Designing a minibinder against threonine aldolase

The target was threonine aldolase from Hyphomicrobiales.

Target sequence: MIFSSDNWSGAAQFDAYFAGDLWLNLARHANAMAAHLAEGITASKTSRLAWQADTNEVFAILKKDVAAKLRQRGAIFYDWPVPQDLDGSLAPDEGLHRLVTSFATRADDVDLFVSAC

Starting binder sequence: DDDDDDDKLKELEKAMKSMFNILALYLNKDIMIRFFKRLKKSLKNFAKRNGGEASADMKIEEDGGKVSITFELSVRRNGKEFHFELVVEIEQ

Modelled complex:
């Protein structure tokens, strides 16, 4: 996840988010933010997608210094094992990262992330 | 109308996957089960409002600190049946 939600507590908060069809709208927002993020990474000078995004997951190939800068700025995301079909396509200073957007992700958050790419 | 139904079901599948990705970052198994119960009800209501039927089932497998949750979902409407399978893995 590139941004965390603080103060999540207990299952009662999740019950409210899942009332009726509200969860569909929350997921649609997360997917829109992931598409926005993927577009920004694709247009960036140093970063690229490992494959096309189609949910709220974005798999990005970032240079290690870019990833460190993003984490210093407060982005939270995980390293991802490089699959065999991509083995050898990453430079030694690159890593594969799983970026996850949520219903709390804002376009400004995405723009800030992309600005370091 | 049939193309609209296919697009709605594909959007529903993507939304379910995305919501589980979010929940897996914050959650344990119990919260995933609560979400599944709501998802199952929401899917059945969606199918009923569109003149159809829906079924949903969940399988949970725990192995060595990993929890694998498999959802099998089917929607039948106007003689057409759509089947979706979703697998979510949670590391603990």
């Amino acid at each position: 996840m590139i941004f965390s939600s603080d103060n999540w507590s207990g299952a009662a908060q999740f019950d409210a988010y899942f009332a009726g069809d509200l969860w569909l709208n929350l997921a649609r927002h997360a997917n829109a933010m992931a598409a926005h993020l993927a577009e920004g990474i694709t247009a960036s000078k140093t970063s690229r997608l490992a494959w096309q995004a189609d949910t709220n997951e974005v798999f990005a190939i970032l240079k290690k210094d870019v990833a460190a800068k993003l984490r210093q700025r407060g982005a939270i995301f995980y390293d991802w094992p490089v699959p065999q079909d991509l083995d050898g396509s990453l430079a030694p200073d690159e890593g594969l990262h799983r970026l996850v957007t949520s219903f709390a992700t804002r376009a400004d958050d995405v723009d800030l992330f992309v600005s370091a790419c | 109308d049939d193309d609209d139904d296919d697009d709605k079901l594909k959007e529903l599948e993507k939304a379910m996957k995305s919501m589980f990705n979010i929940l897996a970052l914050y959650l344990n198994k119990d919260i995933m089960i609560r979400f599944f119960k709501r998802l199952k009800k929401s899917l059945k209501n969606f199918a009923k409002r569109n003149g159809g039927e829906a079924s949903a089932d969940m399988k949970i497998e725990e192995d060595g600190g990993k929890v694998s949750i498999t959802f099998e979902l089917s929607v039948r409407r106007n003689g057409k049946e759509f089947h979706f399978e979703l697998v979510v893995e949670i590391e603990q």

All structures and effects on binding described here were computed, and none was measured.

The first mutant changed binder Arg34 to Ile. In helix 2, the arginine lay against target Ala11 and formed a salt bridge with Asp15. The predicted verdict was an impaired binder, and the starting design remained the running best. No reliable bound arrangement emerged, so the new contacts could not be read. Isoleucine has neither arginine's reach nor its positive charge, and either may have mattered near Asp15.

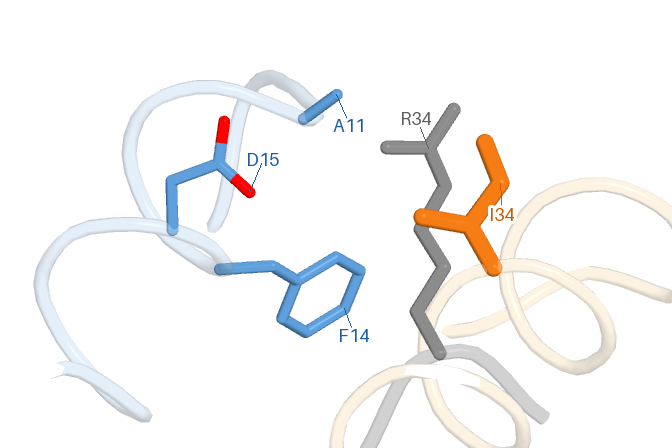
Binder Arg34 to Ile near target Ala11, Phe14 and Asp15, with the old side chain gray, the new one orange and target residues blue. Throughout, dashed lines are the polar contacts of just the one model drawn; some don't hold up in repeat predictions, and the text doesn't count them.

The next mutant changed Ile22 to Ala in binder helix 1, where the isoleucine rested against target Ser102 and Phe103. The predicted effect on binding was unfavorable, and the edit was dropped. The binder could not be placed with confidence. Alanine's methyl group was probably too small to fill the space beside Phe103.

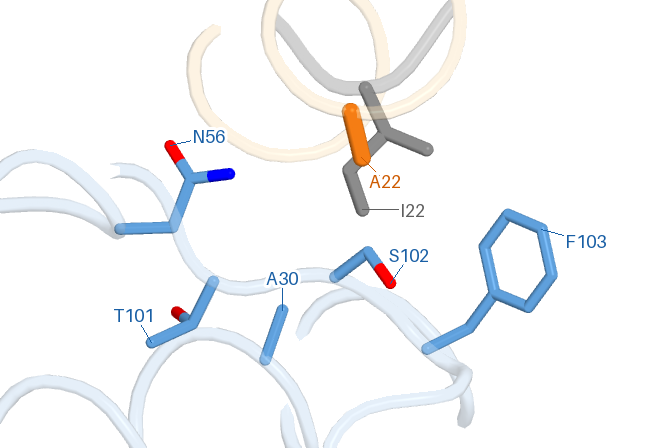
Binder Ile22 to Ala, with target Ala30, Asn56, Thr101, Ser102 and Phe103.

Binder Tyr26, in helix 1 against target Trp8 and Phe14, was then changed to Phe. Predicted binding was essentially unaffected, so the running best stood. The new ring touched Ser5 and Trp8 of the target, while binder Leu25 lost contact with target Met1. The tyrosine hydroxyl apparently contributed little.

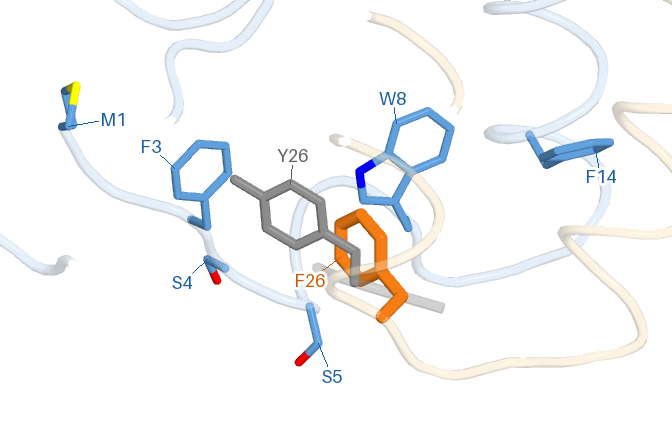
Binder Tyr26 to Phe, with target Met1, Phe3, Ser4, Ser5, Trp8 and Phe14.

Another mutant changed binder Arg34 to Glu, replacing the residue that touched target Ala11 and paired with Asp15. The prediction was an impaired binder, and the arginine stayed. Again no dependable complex was obtained. Glutamate could repel Asp15, but neutral isoleucine had also done poorly, so the simpler inference was that both lacked arginine's long, positive side chain.

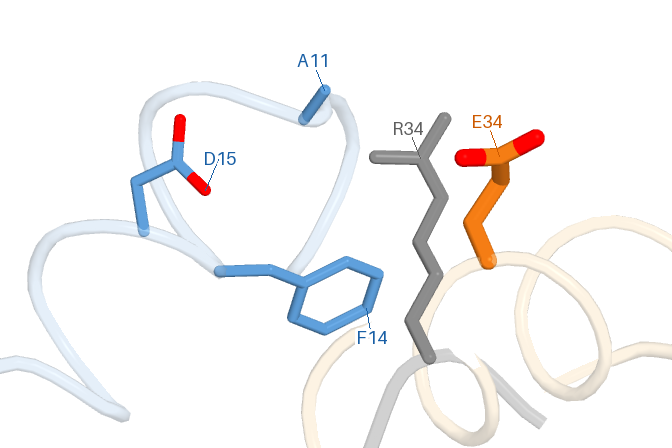
Binder Arg34 to Glu, with target Ala11, Phe14 and Asp15.

The edit Val88 to Glu fell in binder strand 3, where valine made no lasting contact with the target. Its computed effect was favorable, and this mutant became the running best. Glutamate made no lasting contact either, so the contacts did not explain the gain.

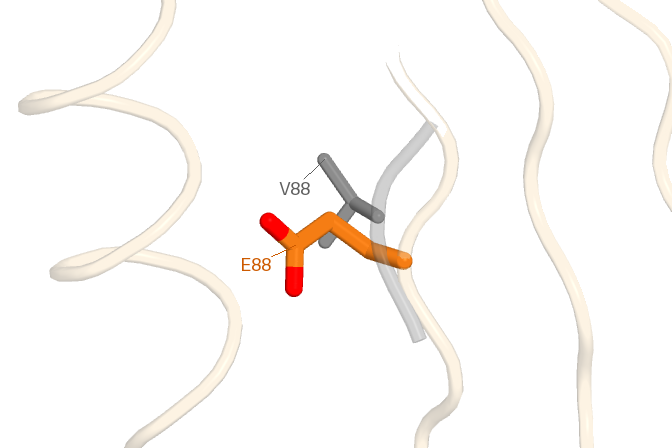
Binder Val88 to Glu, with no target residue near enough to draw.

The following mutant combined Ala15 to Gly, Tyr26 to Phe and Arg38 to Lys. In helix 1, binder Ala15 grazed target Trp23, Leu24, Ala27 and Asn31, and Tyr26 touched Trp8. In helix 2, Arg38 lay against target Phe18 and hydrogen bonded to its backbone. Predicted binding was enhanced, and all three edits were carried forward.

Gly15 still brushed target Trp23, Leu24 and Ala27, Phe26 kept Trp8, and Lys38 kept Phe18 without the hydrogen bond. Binder Leu12 gained target Leu24, and Lys14 gained Thr55 and a hydrogen bond to the Asp54 backbone, while binder Leu23 and Ile31 lost target Phe14. Glycine may have let helix 1 settle closer, but no single edit could be credited.

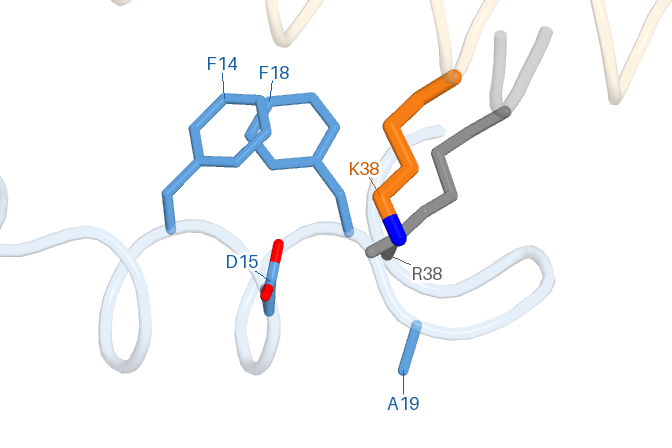
Binder Arg38 to Lys, with target Phe14, Asp15, Phe18 and Ala19.

Next came Phe20 to Met, at a binder helix 1 position with no persistent target contact. The prediction was a greatly improved binder, which took over as the running best. Methionine also had no persistent contact, but the interface around it changed. Binder Phe26 and Ile31 gained target Phe14, and Leu39 gained Phe18. Binder Leu12 lost target Leu24, Met16 lost Trp23, and Lys14 lost its bond to Asp54. The flexible methionine may have altered how the binder's helices sat together, although that was only an inference.

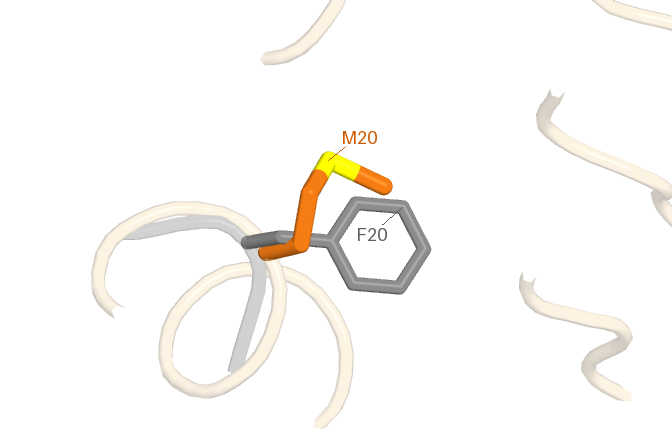
Binder Phe20 to Met, with no target residue within drawing range.

Lys14 to Thr, Gly15 to Gln and Phe46 to Ile were then tried together. Binder Lys14 touched target Thr55, Gly15 skimmed Trp23, Leu24 and Ala27, and Phe46, in helix 2, covered Asp21 and Leu24. The predicted effect was unfavorable, and none was kept.

Thr14 made only glancing contacts, and Ile46 retained just Leu24. Gln15 pressed against target Leu24 and Ala27 and hydrogen bonded to the Leu24 backbone. Other hydrogen bonds appeared too, but binder Met19 lost target Phe103, Leu25 lost Val100 and Arg34 lost Phe14. The added polar contacts perhaps failed to repay the lost packing, though the edits could not be separated.

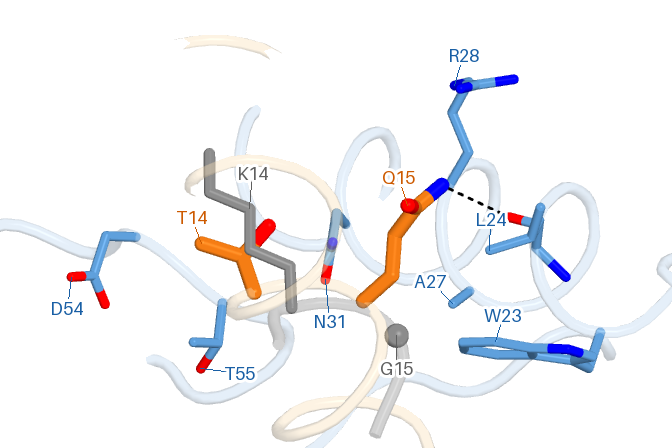
Binder Gly15 to Gln and Lys14 to Thr, with target Trp23, Leu24, Ala27, Arg28, Asn31, Asp54 and Thr55.

Binder Lys37, a helix 2 residue with no regular target partner, was changed to Glu. Computed binding was about the same, and the edit was not adopted. Glutamate found no partner either, which probably explained why reversing the charge mattered so little.

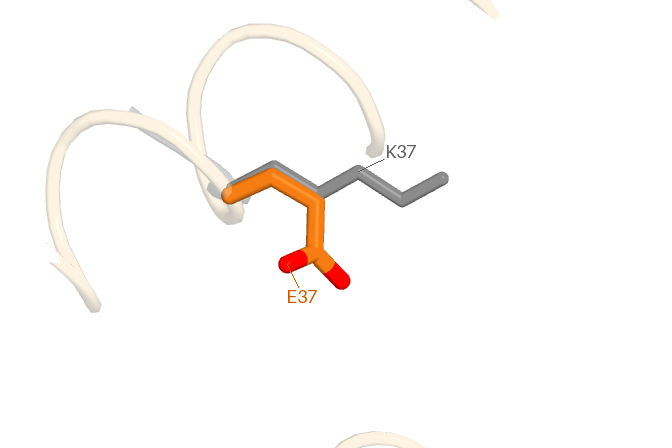
Binder Lys37 to Glu, with no target residue close enough to show.

The next edit was Met19 to Ile in binder helix 1. The methionine nestled among target Trp23, Leu26, Ala27 and Phe103. The predicted verdict was a severely impaired binder, so methionine stayed. Isoleucine kept Trp23 and Ala27 and touched Phe18, but no longer reached Leu26 or Phe103. Both residues are hydrophobic, so shape was the likely cause: a short, branched side chain could not follow methionine into this pocket.

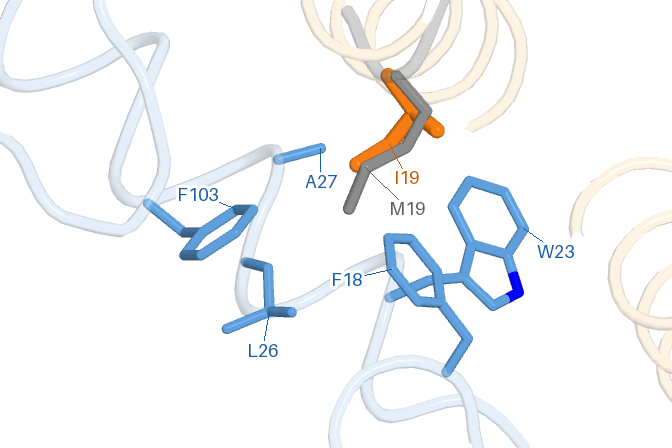
Binder Met19 to Ile, with target Phe18, Trp23, Leu26, Ala27 and Phe103.

Another mutant combined Leu25 to Glu, Leu27 to Tyr and Ile31 to Ala. Binder Leu25, in helix 1, touched target Ile2 and Val100. Leu27, in the following loop, grazed Tyr78, and Ile31, in helix 2, met Phe14. The predicted effect was strongly unfavorable, and the set was discarded.

Glu25 touched target Tyr78 and Val100 and formed a salt bridge with Arg98, Tyr27 reached Trp8, and Ala31 still met Phe14. However, binder Phe26 lost both Trp8 and Phe14, and Met19 lost target Leu26. Disturbed hydrophobic packing plausibly outweighed the new salt bridge, without any one edit being shown responsible.

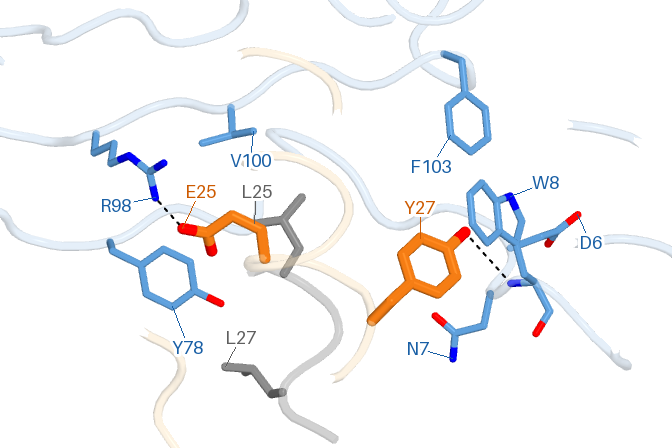
Binder Leu25 to Glu and Leu27 to Tyr, with target Asp6, Asn7, Trp8, Tyr78, Arg98, Val100 and Phe103.

Ser18 to Thr and Leu43 to Val were examined as a pair. Binder Ser18, in helix 1, hydrogen bonded to target Asn31 and lay against Asn56, bonding to it through its own backbone. Leu43, in helix 2, only brushed Trp23. Predicted binding was enhanced, and this mutant became the running best.

Thr18 kept the Asn31 hydrogen bond and fitted against Ala27, Asn31 and Asn56, though the backbone bond was gone. Val43 made firmer contact with Trp23. Threonine adds a methyl group while preserving a hydroxyl, which may have suited this partly polar site, but either edit could have supplied the gain.

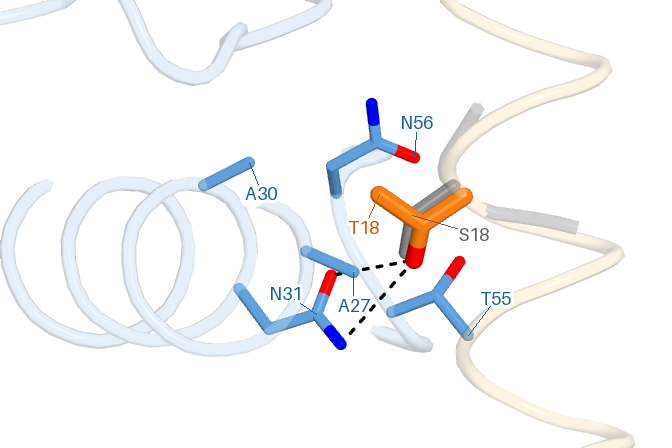
Binder Ser18 to Thr, with target Ala27, Ala30, Asn31, Thr55 and Asn56.

Binder Leu12, in helix 1 against target Trp23, was then changed to Ile. The model predicted a much poorer binder, and leucine was retained. Isoleucine only skimmed Trp23 and Leu24. Some contacts appeared elsewhere, but binder Lys17 lost its salt bridge with target Asp54, Met19 lost Leu26 and Phe35 lost Phe103. Moving the branch nearer the backbone probably spoiled the fit against Trp23.

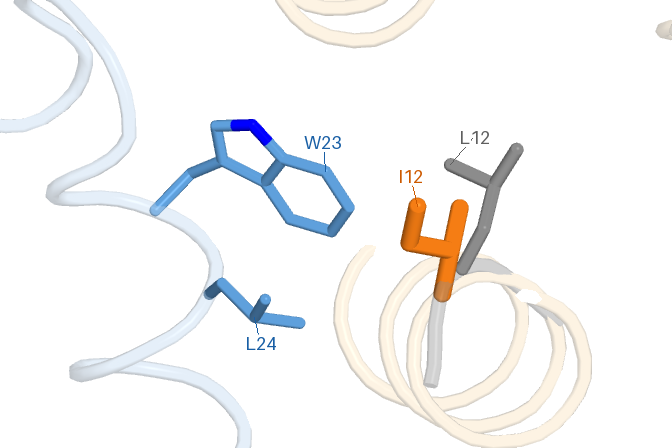
Binder Leu12 to Ile, with target Trp23 and Leu24.

The next mutant paired Phe26 to Leu with Ile31 to Glu. Both binder residues touched target Phe14, and Phe26 also touched Trp8. The computed effect was strongly unfavorable, and neither edit survived. Leu26 still met Trp8 and Phe14 and added Phe3, whereas Glu31 left Phe14 and merely grazed Gly10. The salt bridge from binder Lys17 to target Asp54 also disappeared. A charge beside this aromatic patch was a plausible cost, but losing the ring at position 26 could also have contributed.

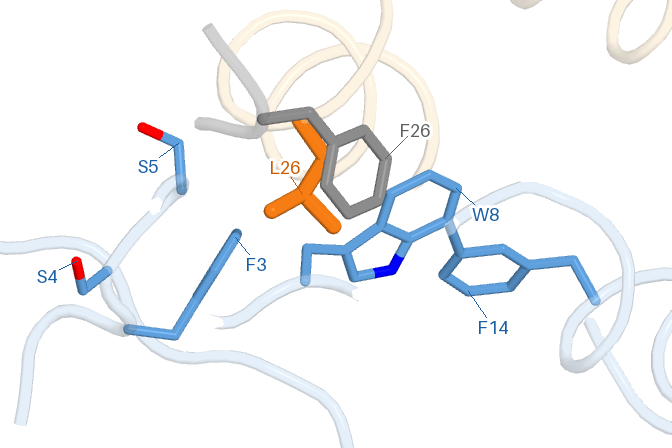
Binder Phe26 to Leu, with target Phe3, Ser4, Ser5, Trp8 and Phe14.

Binder Phe46, which covered target Asp21 and Leu24, was changed to Glu. Predicted binding was greatly diminished, and the running best stood. Glutamate sat close to the like charge of Asp21, and the binder shifted on the target. Binder Glu11 lost target Leu24, Lys17 lost Asp54 and Met19 lost Leu26. Losing the ring's packing, compounded by repulsion, was the likely reason.

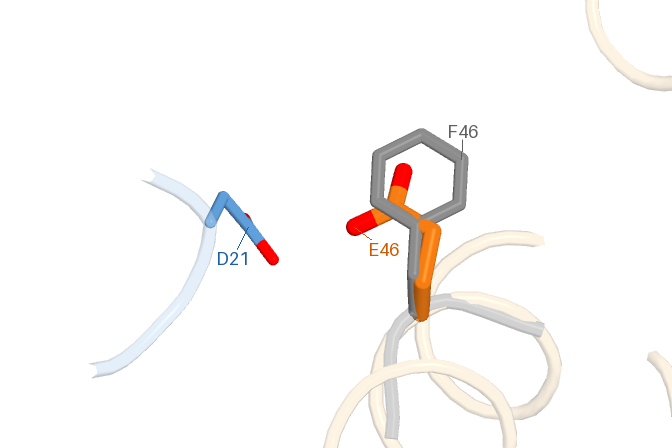
Binder Phe46 to Glu beside target Asp21, with the old binder laid onto the new pose.

Glu11 to Asp, Val43 to Ile and Phe46 to Gln formed another mutant. Binder Glu11, in helix 1, touched target Leu24 and formed a salt bridge with Arg28. Val43 met Trp23, and Phe46 covered Asp21 and Leu24. The predicted verdict was a badly impaired binder, and the edits were set aside.

Asp11 kept the salt bridge but lost Leu24, Ile43 had no lasting contact, and Gln46 hydrogen bonded to Asp21 but left Leu24. Each edit gave up nonpolar contact, so all three may have contributed, even with no new negative charge facing Asp21.

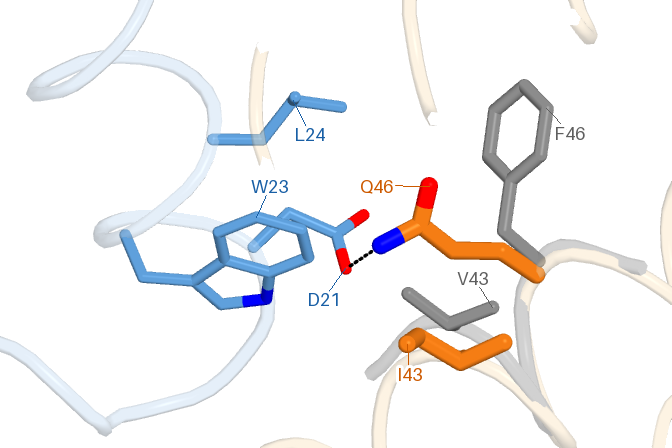
Binder Phe46 to Gln and Val43 to Ile, with target Asp21, Trp23 and Leu24 and the old binder laid onto the new pose.

Ser42 to Ala was then combined with Phe46 to Glu. Binder Ser42, in helix 2, touched target Trp23 and hydrogen bonded to the Phe18 backbone, while Phe46 lay over Asp21 and Leu24. The predicted effect was strongly unfavorable, and the running best was unchanged. Neither new residue held a lasting target contact. Phe46 to Glu had been very costly alone, so this mutant said little about the serine's own worth.

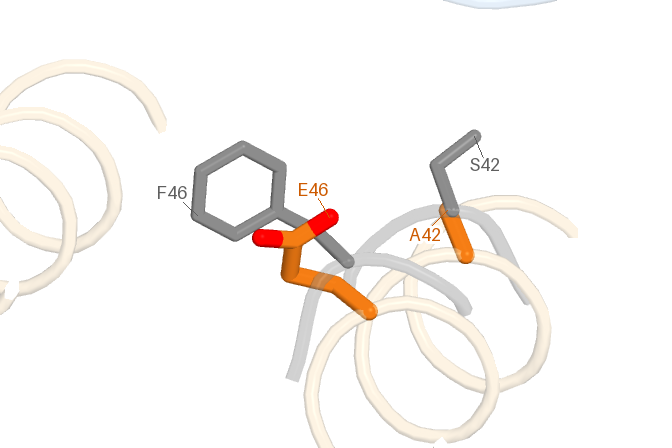
Binder Phe46 to Glu and Ser42 to Ala, with the old binder laid onto the new pose and no target residue near enough to draw.

The best design overall carried Ala15 to Gly, Ser18 to Thr, Phe20 to Met, Tyr26 to Phe, Arg38 to Lys, Leu43 to Val and Val88 to Glu. It was predicted to bind far better than the starting design, with a confidently modelled interface.

Final binder sequence: DDDDDDDKLKELEKGMKTMMNILALFLNKDIMIRFFKKLKKSVKNFAKRNGGEASADMKIEEDGGKVSITFELSVRRNGKEFHFELVEEIEQ

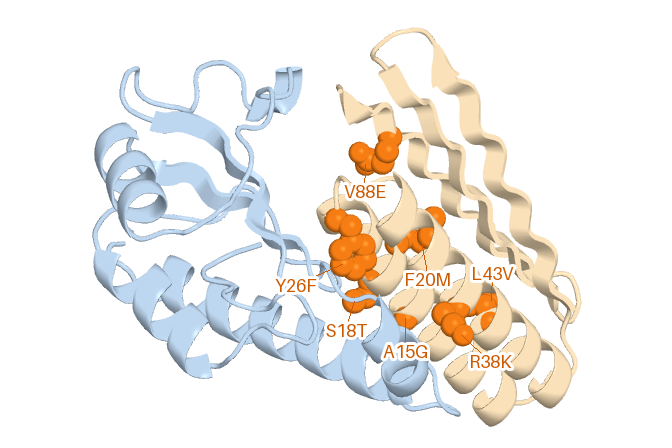
The final complex, with the target pale blue, the binder pale orange and side chains that differ from the start as orange spheres.

For this target, the predictions favored closely fitted hydrophobic side chains on the binder's first two helices. Single edits supported leucine at binder position 12 against target Trp23, flexible methionine at 19 reaching Leu26 and Phe103, isoleucine's bulk at 22 beside Phe103, and phenylalanine at 46 over Asp21 and Leu24. Position 26 accepted either tyrosine or phenylalanine against Trp8. Binder Leu25, Ile31, Phe35, Leu39 and Val43 completed the nonpolar surface against target Val100, Phe14, Phe18 and Trp23, although none was tested alone.

The favored design also had hydrogen bonds from binder Thr18, Asn21 and Ser42, and salt bridges from binder Glu11, Lys17, Lys38 and Arg49 to target Arg28, Asp54, Asp15 and Asp21, respectively. Arginine was preferred at binder position 34, though in the final complex it lay against Ala11 and Phe14 while Lys38 paired with Asp15. Met20 and Glu88 were favored without steady target contact.

The predictions argued against isoleucine at binder positions 12 and 19, shrinking position 22, placing an acid at 34 or 46, and giving up hydrophobic packing to gain a hydrogen bond or salt bridge.